The binder covers a strongly basic surface of uridylate kinase from Tropheryma whipplei, formed by an arginine-rich helix, a nearby strand and the surrounding loops. All structures and outcomes here come from computation, with nothing measured in the laboratory.

Target sequence: MASRRVLLKLSGESFGGGAPLVDPDVVSAIASEIVRVSKTIQIAIVVGGGNYFRGAELSRRGMARDRADYMGMLGTVINALALQDFLEQAGGDTRVQSAISMSQVAELYVPRRAERHLTKGRVVIFAAGAGMPYFSTDTVAVQRALEIKADIVLIAKNGVDGVYTDDPQINPNAKKIYKITYREALERGLRVVDSAALGLCMEHGLPMRVFGMESLRDAVSGLKVGTELSQ

Starting design, an 81-residue minibinder: MWKLRDMDAFPEGDMVEVYFTFKDENNNLKDVLFEYPRDISEKKRDELMEEHFNFLKEKFGVDREDFDRRWEPELEYLRRQ

A model of the two together, with the target as the first chain:
Amino acid sequence: MASRRVLLKLSGESFGGGAPLVDPDVVSAIASEIVRVSKTIQIAIVVGGGNYFRGAELSRRGMARDRADYMGMLGTVINALALQDFLEQAGGDTRVQSAISMSQVAELYVPRRAERHLTKGRVVIFAAGAGMPYFSTDTVAVQRALEIKADIVLIAKNGVDGVYTDDPQINPNAKKIYKITYREALERGLRVVDSAALGLCMEHGLPMRVFGMESLRDAVSGLKVGTELSQ
Amino acid sequence: MWKLRDMDAFPEGDMVEVYFTFKDENNNLKDVLFEYPRDISEKKRDELMEEHFNFLKEKFGVDREDFDRRWEPELEYLRRQ
């Protein structure tokens, strides 16, 4: 029986509202939902590091962009280790793989090895982004999903529950889109996920779902929440 | 002191790759890769794997019962590939 394989992207902000930067109660709740679903669905996770540093913000303040991006990658390692601990406390079996060699904290990223972990029911957490600057974490999530042959990329958002026709904070007539093609999203300039990530999914026919964190269990379980993007 | 954490096999082109991951008390991870051609007989595969077990026993103190318990499910998986 072939199990469904999902790549879940979690932002660093999902781990807390900034005080504390990693809220144990929030992360524990996230971990419990993931472990429950992981019993029947193969789950790989890309975590962001924006709760510590945002590369664009540091770069705006004069830091070299590549250095800011490496700092963000290190933040993702911190978040990956935190998530691993909470997943294991919830009864999950986990592995962290890093794009940067860090043998004391994580194994090196090897996609065929990640697939093996997943088929054994282990949750795999990818850290350190692409291991090089200039890639968004959404683009990294798509790339990792392709490399491990995931069936879908699940992008969890804070403060929004899908893709809208316009910014709903500004335009009260903005409407939630439930299904849209990558071509149409790109042509309309709908920017909930960067265009590189959308283009990569379009080229390879990889489905994507964008949803609010409140719907995490439903999304990972395969329910149609938020916005579905496809070819 | 190194303890065997994982044994993970998978086909890779014309080869089977078997990763052995060890973990020590300080959380250091060490990987050992073993590979063999996919097209050899099960008898020859078992001979090569026995030689590798002896290497792991000498270098890391791997236990026979633990090794066999981990290897049997990998063989089942490989047969379905």

Each candidate modifies the running best, initially the starting design, and its substitutions are carried forward only if predicted binding improves.

## Candidate 1: R5Y+E74Q

Binder Arg5 forms a salt bridge with target Glu107 and lies against Arg95, while binder Glu74 pairs with target Arg116 and Lys120. Compared with the running best, R5Y+E74Q produces much looser predicted binding. The variant cannot be placed reliably on the target, plausibly because both substitutions remove complementary charges.

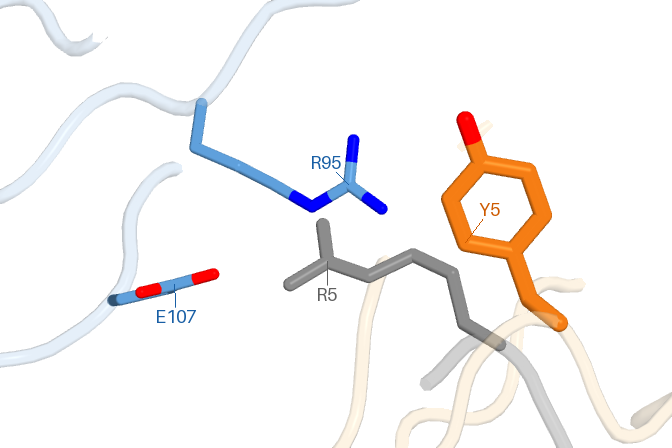
R5Y is shown with the old side chain in gray, the new one in orange, and target Arg95 and Glu107 in blue. In every panel, a dashed line is a polar contact in that particular model; the text follows the consensus of the predictions, so the two can differ.

## Candidate 2: F10L+D31R

Binder Phe10 rests against target Arg112 and Arg116, and binder Asp31 pairs with target Arg113. For the F10L+D31R variant, we'd expect binding to be on par with the running best's, so it is not kept. Leu10 contacts target Arg112 and Arg113, while Arg31 meets target Glu107 and hydrogen-bonds to the Ser103 backbone. These contacts may offset the lost salt bridges of binder Asp31 and Arg5.

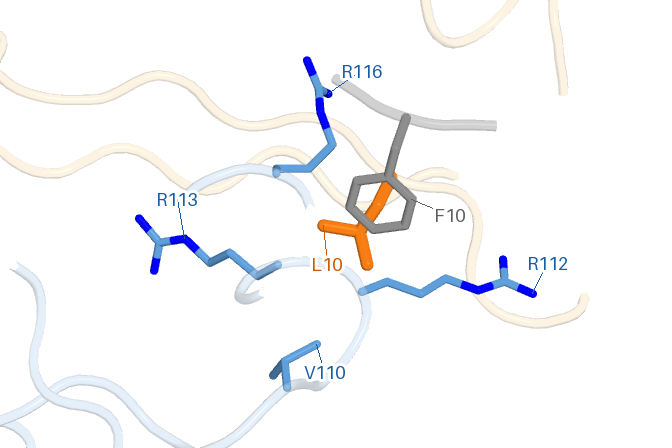
F10L is shown with target Val110, Arg112, Arg113 and Arg116.

## Candidate 3: M49K+Y77W

Met49, in the binder's first helix, has no persistent target contact, whereas Tyr77, in the second, leans on target Arg116. In comparison to the running best, the binder carrying M49K+Y77W shows a large gain in predicted affinity, and both substitutions are carried forward. Trp77 still meets Arg116, Lys49 makes no lasting contact, and binder Leu29 gains a backbone hydrogen bond with target Gln104. These small changes do not readily explain so large a gain.

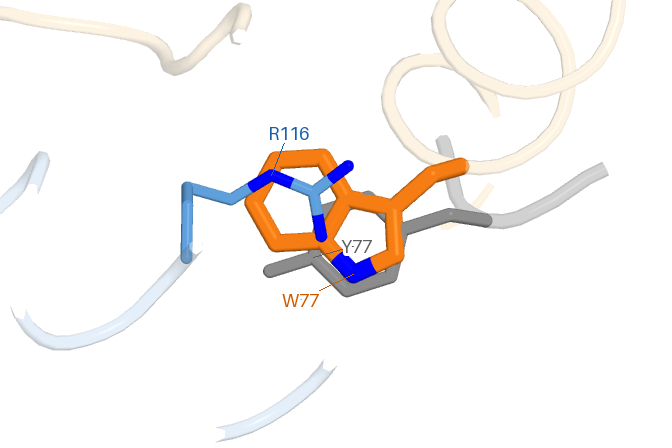
Y77W is shown with target Arg116.

## Candidate 4: A9D+P11A

In the binder's first strand, Ala9 and Pro11 hydrogen-bond through their backbones to target Arg116 and Arg112, respectively. The computed outcome of A9D+P11A is a large loss of binding. No dependable bound arrangement emerges, despite the acid added near a basic surface. The strand may need proline's rigidity, a small side chain at position 9, or both.

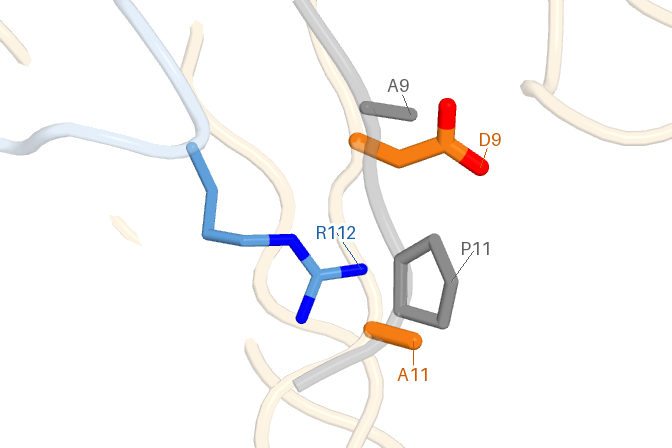
A9D+P11A is laid onto the earlier design's pose, with target Arg112 drawn.

## Candidate 5: D6A+M7Q

Binder Asp6 forms salt bridges with target Arg95 and Arg122, and the backbone of binder Met7 hydrogen-bonds to target Lys120. If D6A+M7Q is made, binding is predicted to be far poorer. The binder's position becomes uncertain. Losing the carboxylate is a plausible cause, since glutamine could still supply the backbone bond, but the effects are not separated.

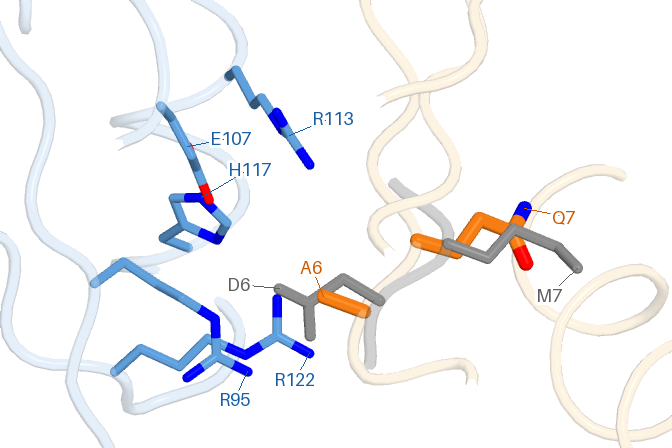
D6A+M7Q is laid onto the earlier design's pose, with target Arg95, Glu107, Arg113, His117 and Arg122.

## Candidate 6: D8K+F10Y

Binder Asp8 pairs with target Arg113, Lys120 and Arg122, while binder Phe10 sits among target Val110, Arg112, Arg113 and Arg116. Compared with the running best, D8K+F10Y produces much looser modelled binding. The binder adopts a different pose, with Lys8 hydrogen-bonded to target Ser103 and Tyr10 against target Glu107 and Arg113. Repulsion between the new lysine and the basic cluster may drive the shift, although the tyrosine could contribute.

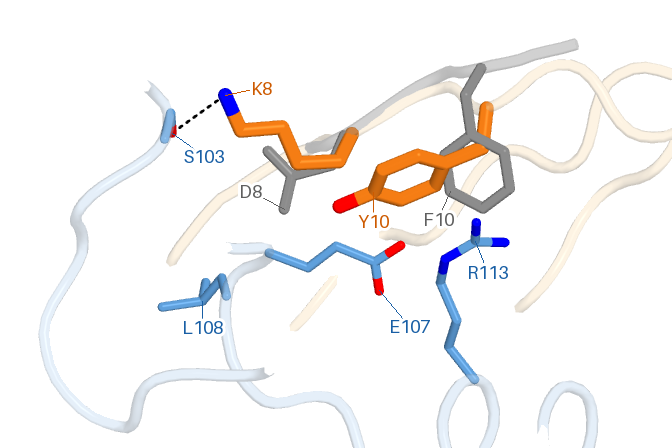
D8K+F10Y is shown with the old binder laid onto the new pose, beside target Ser103, Glu107, Leu108 and Arg113.

## Candidate 7: N27H+N28E

In the binder's third strand, Asn27 only grazes target Gln104, and Asn28 hydrogen-bonds to it. For the N27H+N28E variant, we'd expect binding to be stronger than the running best's, and both substitutions are kept. His27 remains peripheral, while Glu28 lies against Gln104 without the hydrogen bond. The local contacts offer no clear explanation, though extra negative charge may suit this basic surface.

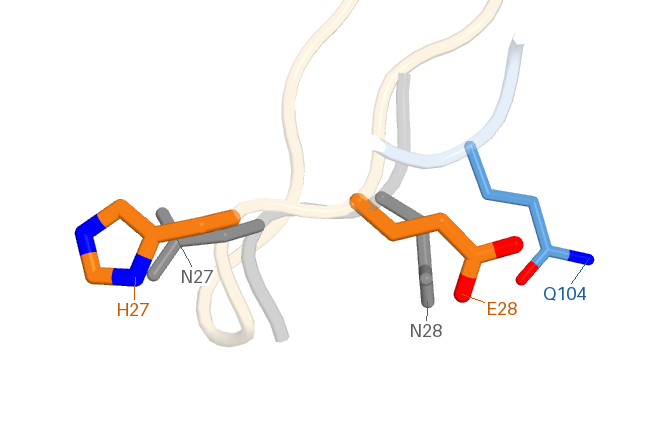
N27H+N28E is shown with target Gln104.

## Candidate 8: E12P+W77N

Binder Glu12 forms a salt bridge with target Arg112, and binder Trp77 rests on target Arg116. In comparison to the running best, the binder carrying E12P+W77N shows a large loss of predicted affinity. Pro12 touches Arg112 and bonds to it through the backbone, but cannot pair with its charge. Asn77 still reaches Arg116, which loses its contacts with binder Ala9 and Phe10. The missing charge, the missing ring or a disturbed first strand could each be responsible.

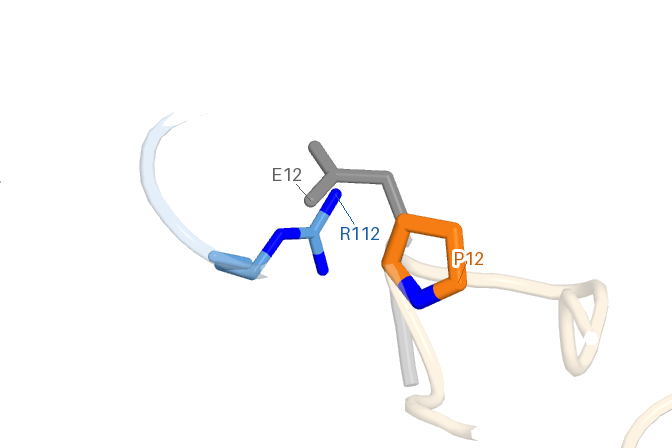
E12P is shown with target Arg112.

## Candidate 9: L29Q+E74Q

Binder Leu29 lies along target Gln104, Val105 and Ala106, bonding backbone to backbone with Gln104, while binder Glu74 pairs with target Arg116 and Lys120. The predicted outcome of L29Q+E74Q is a large loss of binding. Gln29 keeps the backbone bond but nestles only against Ala106, and Gln74 offers a hydrogen bond to Arg116 in place of the salt bridges. A neutral amide may be a poor substitute for the nonpolar surface, the charge, or both.

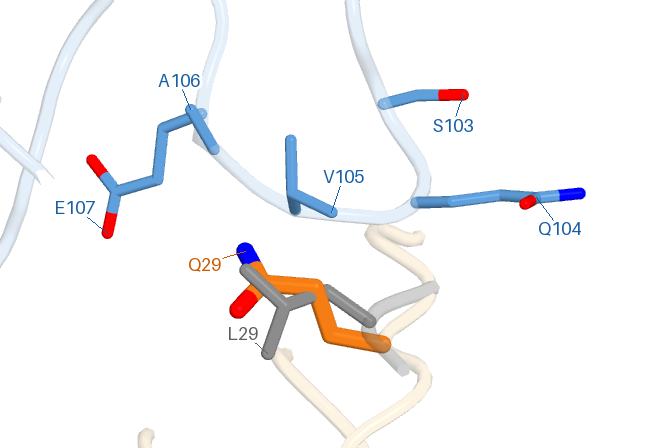
L29Q is shown with target Ser103, Gln104, Val105, Ala106 and Glu107.

## Candidate 10: F10W+L29W

Binder Phe10 contacts target Arg112, Arg113 and Arg116, and binder Leu29 covers the target loop from Gln104 to Ala106. If F10W+L29W is made, binding is expected to be much poorer. Trp10 keeps the same partners, but Trp29 leaves Ala106 and moves its backbone bond to target Ser103. Binder Arg5 also switches from target Glu107 to Glu88, suggesting that the added bulk displaces the binder's strands.

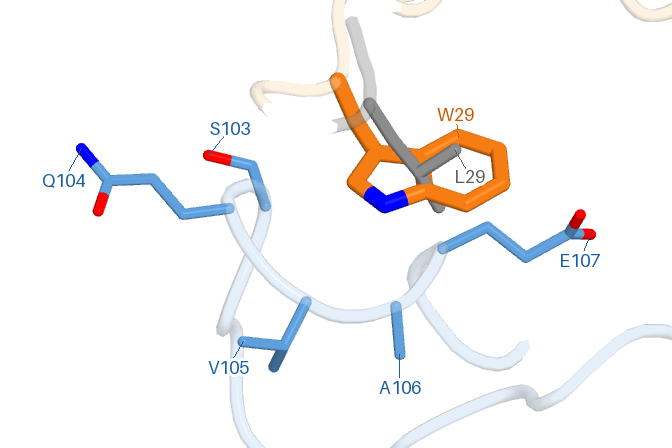
L29W is shown with target Ser103, Gln104, Val105, Ala106 and Glu107.

## Candidate 11: Y19N+W77I

Tyr19, in the binder's second strand, lies against target Arg113, as binder Trp77 does against target Arg116. Compared with the running best, Y19N+W77I produces far looser predicted binding. The complex has no well-defined geometry. Aromatic rings offer flat faces to arginine side chains, and neither asparagine nor isoleucine can do the same, which may explain the loss.

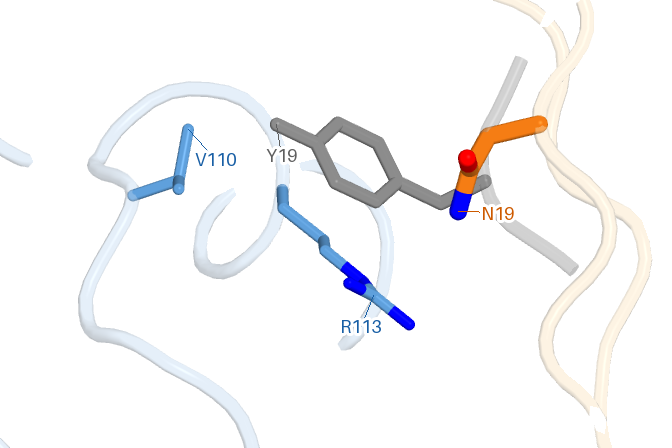
Y19N is shown with target Val110 and Arg113.

## Candidate 12: R5A+L29V

Binder Arg5 pairs with target Glu107, just beyond the loop segment that binder Leu29 covers. For the R5A+L29V variant, we'd expect binding to be much weaker than the running best's. Its placement is too uncertain to assign contacts. Alanine cannot form the salt bridge, and the shorter, beta-branched valine may fit the loop less well.

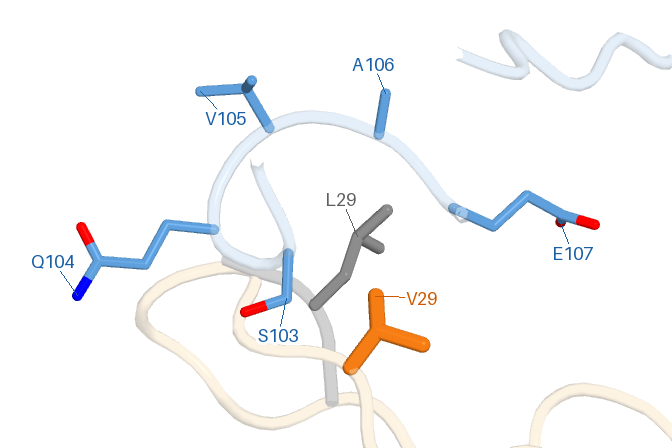
L29V is shown with target Ser103, Gln104, Val105, Ala106 and Glu107.

## Candidate 13: D39G+W77Y

Asp39, in a binder loop, makes no consistent target contact, while binder Trp77 lies against target Arg116. In comparison to the running best, the binder carrying D39G+W77Y shows a gain in predicted affinity, and both substitutions are retained. The restored Tyr77 still meets Arg116, and Gly39 has no regular partner, so the contacts leave the gain unexplained. Either ring appears workable at position 77, which cautions against crediting tryptophan for the gain in candidate 3.

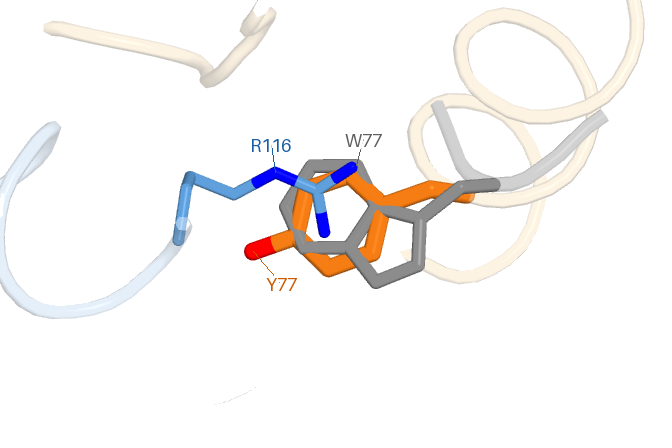
W77Y is shown with target Arg116.

## Candidate 14: E12G+D31E

Binder Glu12 and Asp31 form salt bridges with target Arg112 and Arg113, respectively. The modelled outcome of E12G+D31E is a large loss of binding. Gly12 scarcely reaches Arg112, and although Glu31 still pairs with Arg113, binder Asp8 loses its hold on that arginine. Glycine removes a charge and may loosen the strand, while the longer glutamate may draw Arg113 away from Asp8.

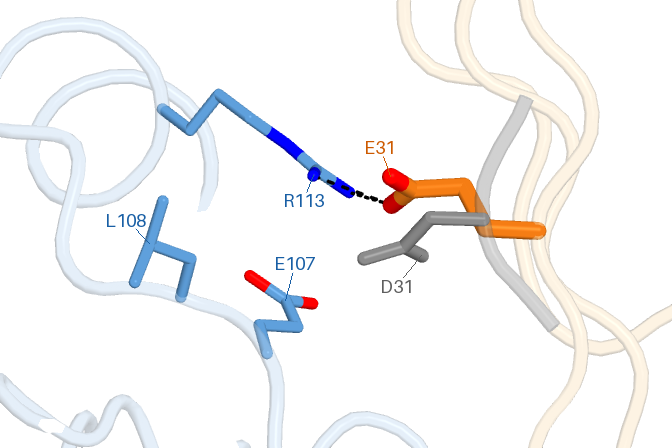
D31E is shown with target Glu107, Leu108 and Arg113.

## Candidate 15: D6Y+L29I

Binder Asp6 bridges target Arg95 and Arg122, and binder Leu29 sits on target Gln104, Val105 and Ala106. If D6Y+L29I is made, predicted binding is far poorer. No trustworthy binding mode is found. A bulky neutral ring probably cannot replace an acid beside these arginines, and isoleucine's beta branch may add to the cost.

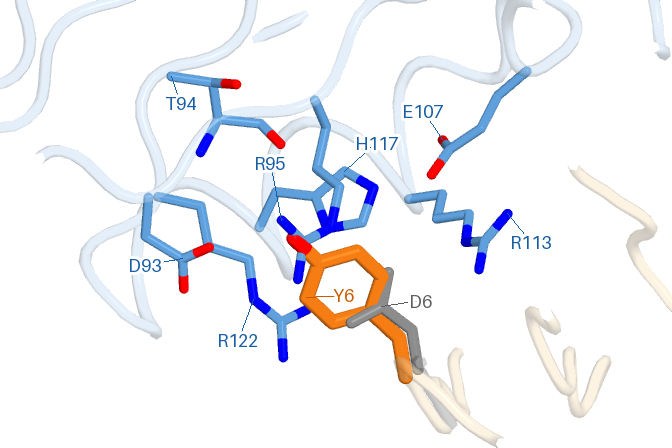
D6Y is laid onto the earlier design's pose, with target Asp93, Thr94, Arg95, Glu107, Arg113, His117 and Arg122.

## Candidate 16: R5Y+D8N

Binder Arg5 pairs with target Glu107, and binder Asp8 with target Arg113, Lys120 and Arg122. Compared with the running best, R5Y+D8N produces much looser computed binding. The binder's orientation is unresolved. Asparagine preserves aspartate's size but not its charge, so lost ion pairing at either position is a reasonable explanation.

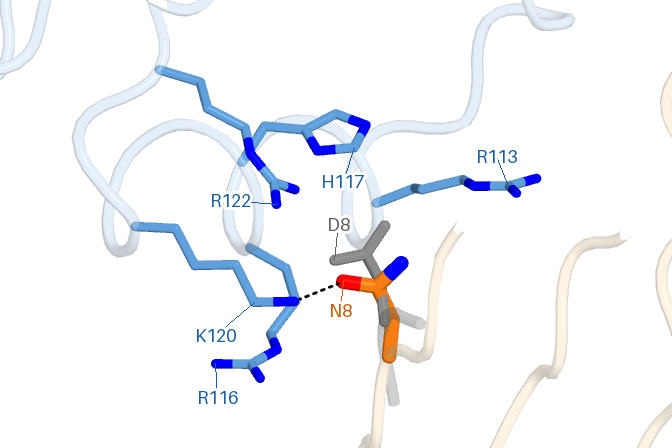
D8N is shown with target Arg113, Arg116, His117, Lys120 and Arg122.

## Candidate 17: D6A+E74D

Binder Asp6 engages target Arg95 and Arg122, while binder Glu74 engages target Arg116 and Lys120. For the D6A+E74D variant, we'd expect binding to be far weaker than the running best's. No reliable complex is obtained. Aspartate may be too short at position 74, but D6A also appears in the loss of candidate 5 and might suffice on its own.

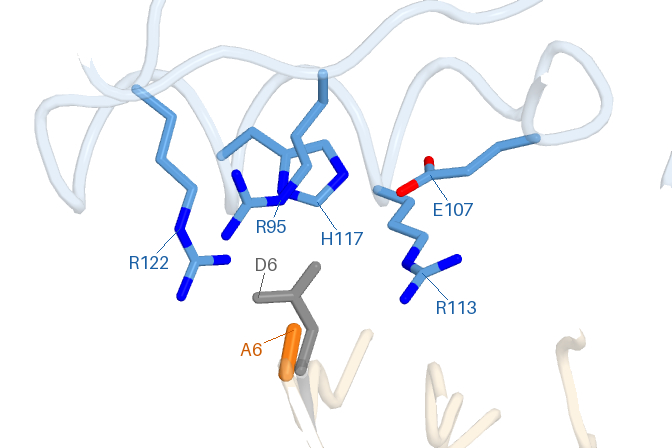
D6A is laid onto the earlier design's pose, with target Arg95, Glu107, Arg113, His117 and Arg122.

## The final design and what the predictions favor

The overall best is candidate 13, which differs from the start by N27H+N28E+D39G+M49K. It is predicted to bind far better than the starting design, through a confidently modelled interface.

Final sequence: MWKLRDMDAFPEGDMVEVYFTFKDENHELKDVLFEYPRGISEKKRDELKEEHFNFLKEKFGVDREDFDRRWEPELEYLRRQ

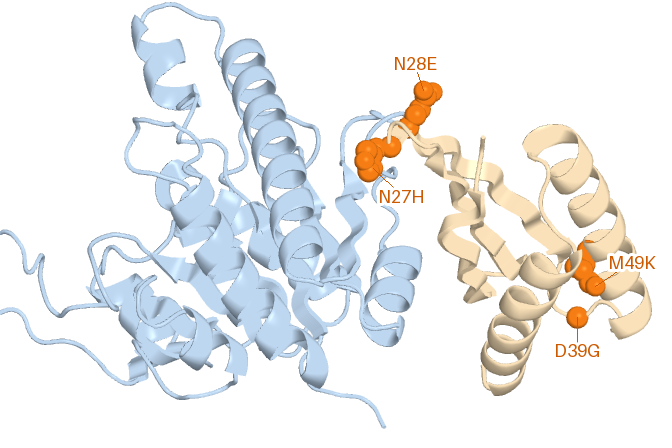
The final complex is shown with the target in pale blue, the binder in pale orange, and the side chains that differ from the start as orange spheres.

The predictions favor a binder that meets this target's basic residues with well-placed acids. Binder Asp6 pairs with target Arg95 and Arg122, Asp8 with target Arg113, Lys120 and Arg122, Glu12 with target Arg112, and Glu74 with target Arg116 and Lys120. Binder Arg5 supplies the opposite charge for target Glu107. Binder Asp31 also pairs with target Arg113, although arginine is tolerated there alongside F10L.

Among these charges, the favored binder sets Phe10, Tyr19 and Tyr77 against the arginines of the target helix. Leucine appears acceptable at position 10, at least with D31R, as does tryptophan at 77. Binder Leu29 provides nonpolar contact and backbone pairing along target Gln104 to Ala106, and the binder's first strand adds backbone hydrogen bonds at positions 7 and 9.

Because every candidate changes two residues, preferences at individual positions remain inferences. Taken together, the predictions argue against neutralizing or reversing the charges at binder positions 5, 6, 8, 12 and 74, removing the rings at 19 and 77, replacing Leu29, or changing Ala9 and Pro11 together. They favor preserving this core and varying residues at its edge or outside it, where all the retained substitutions lie.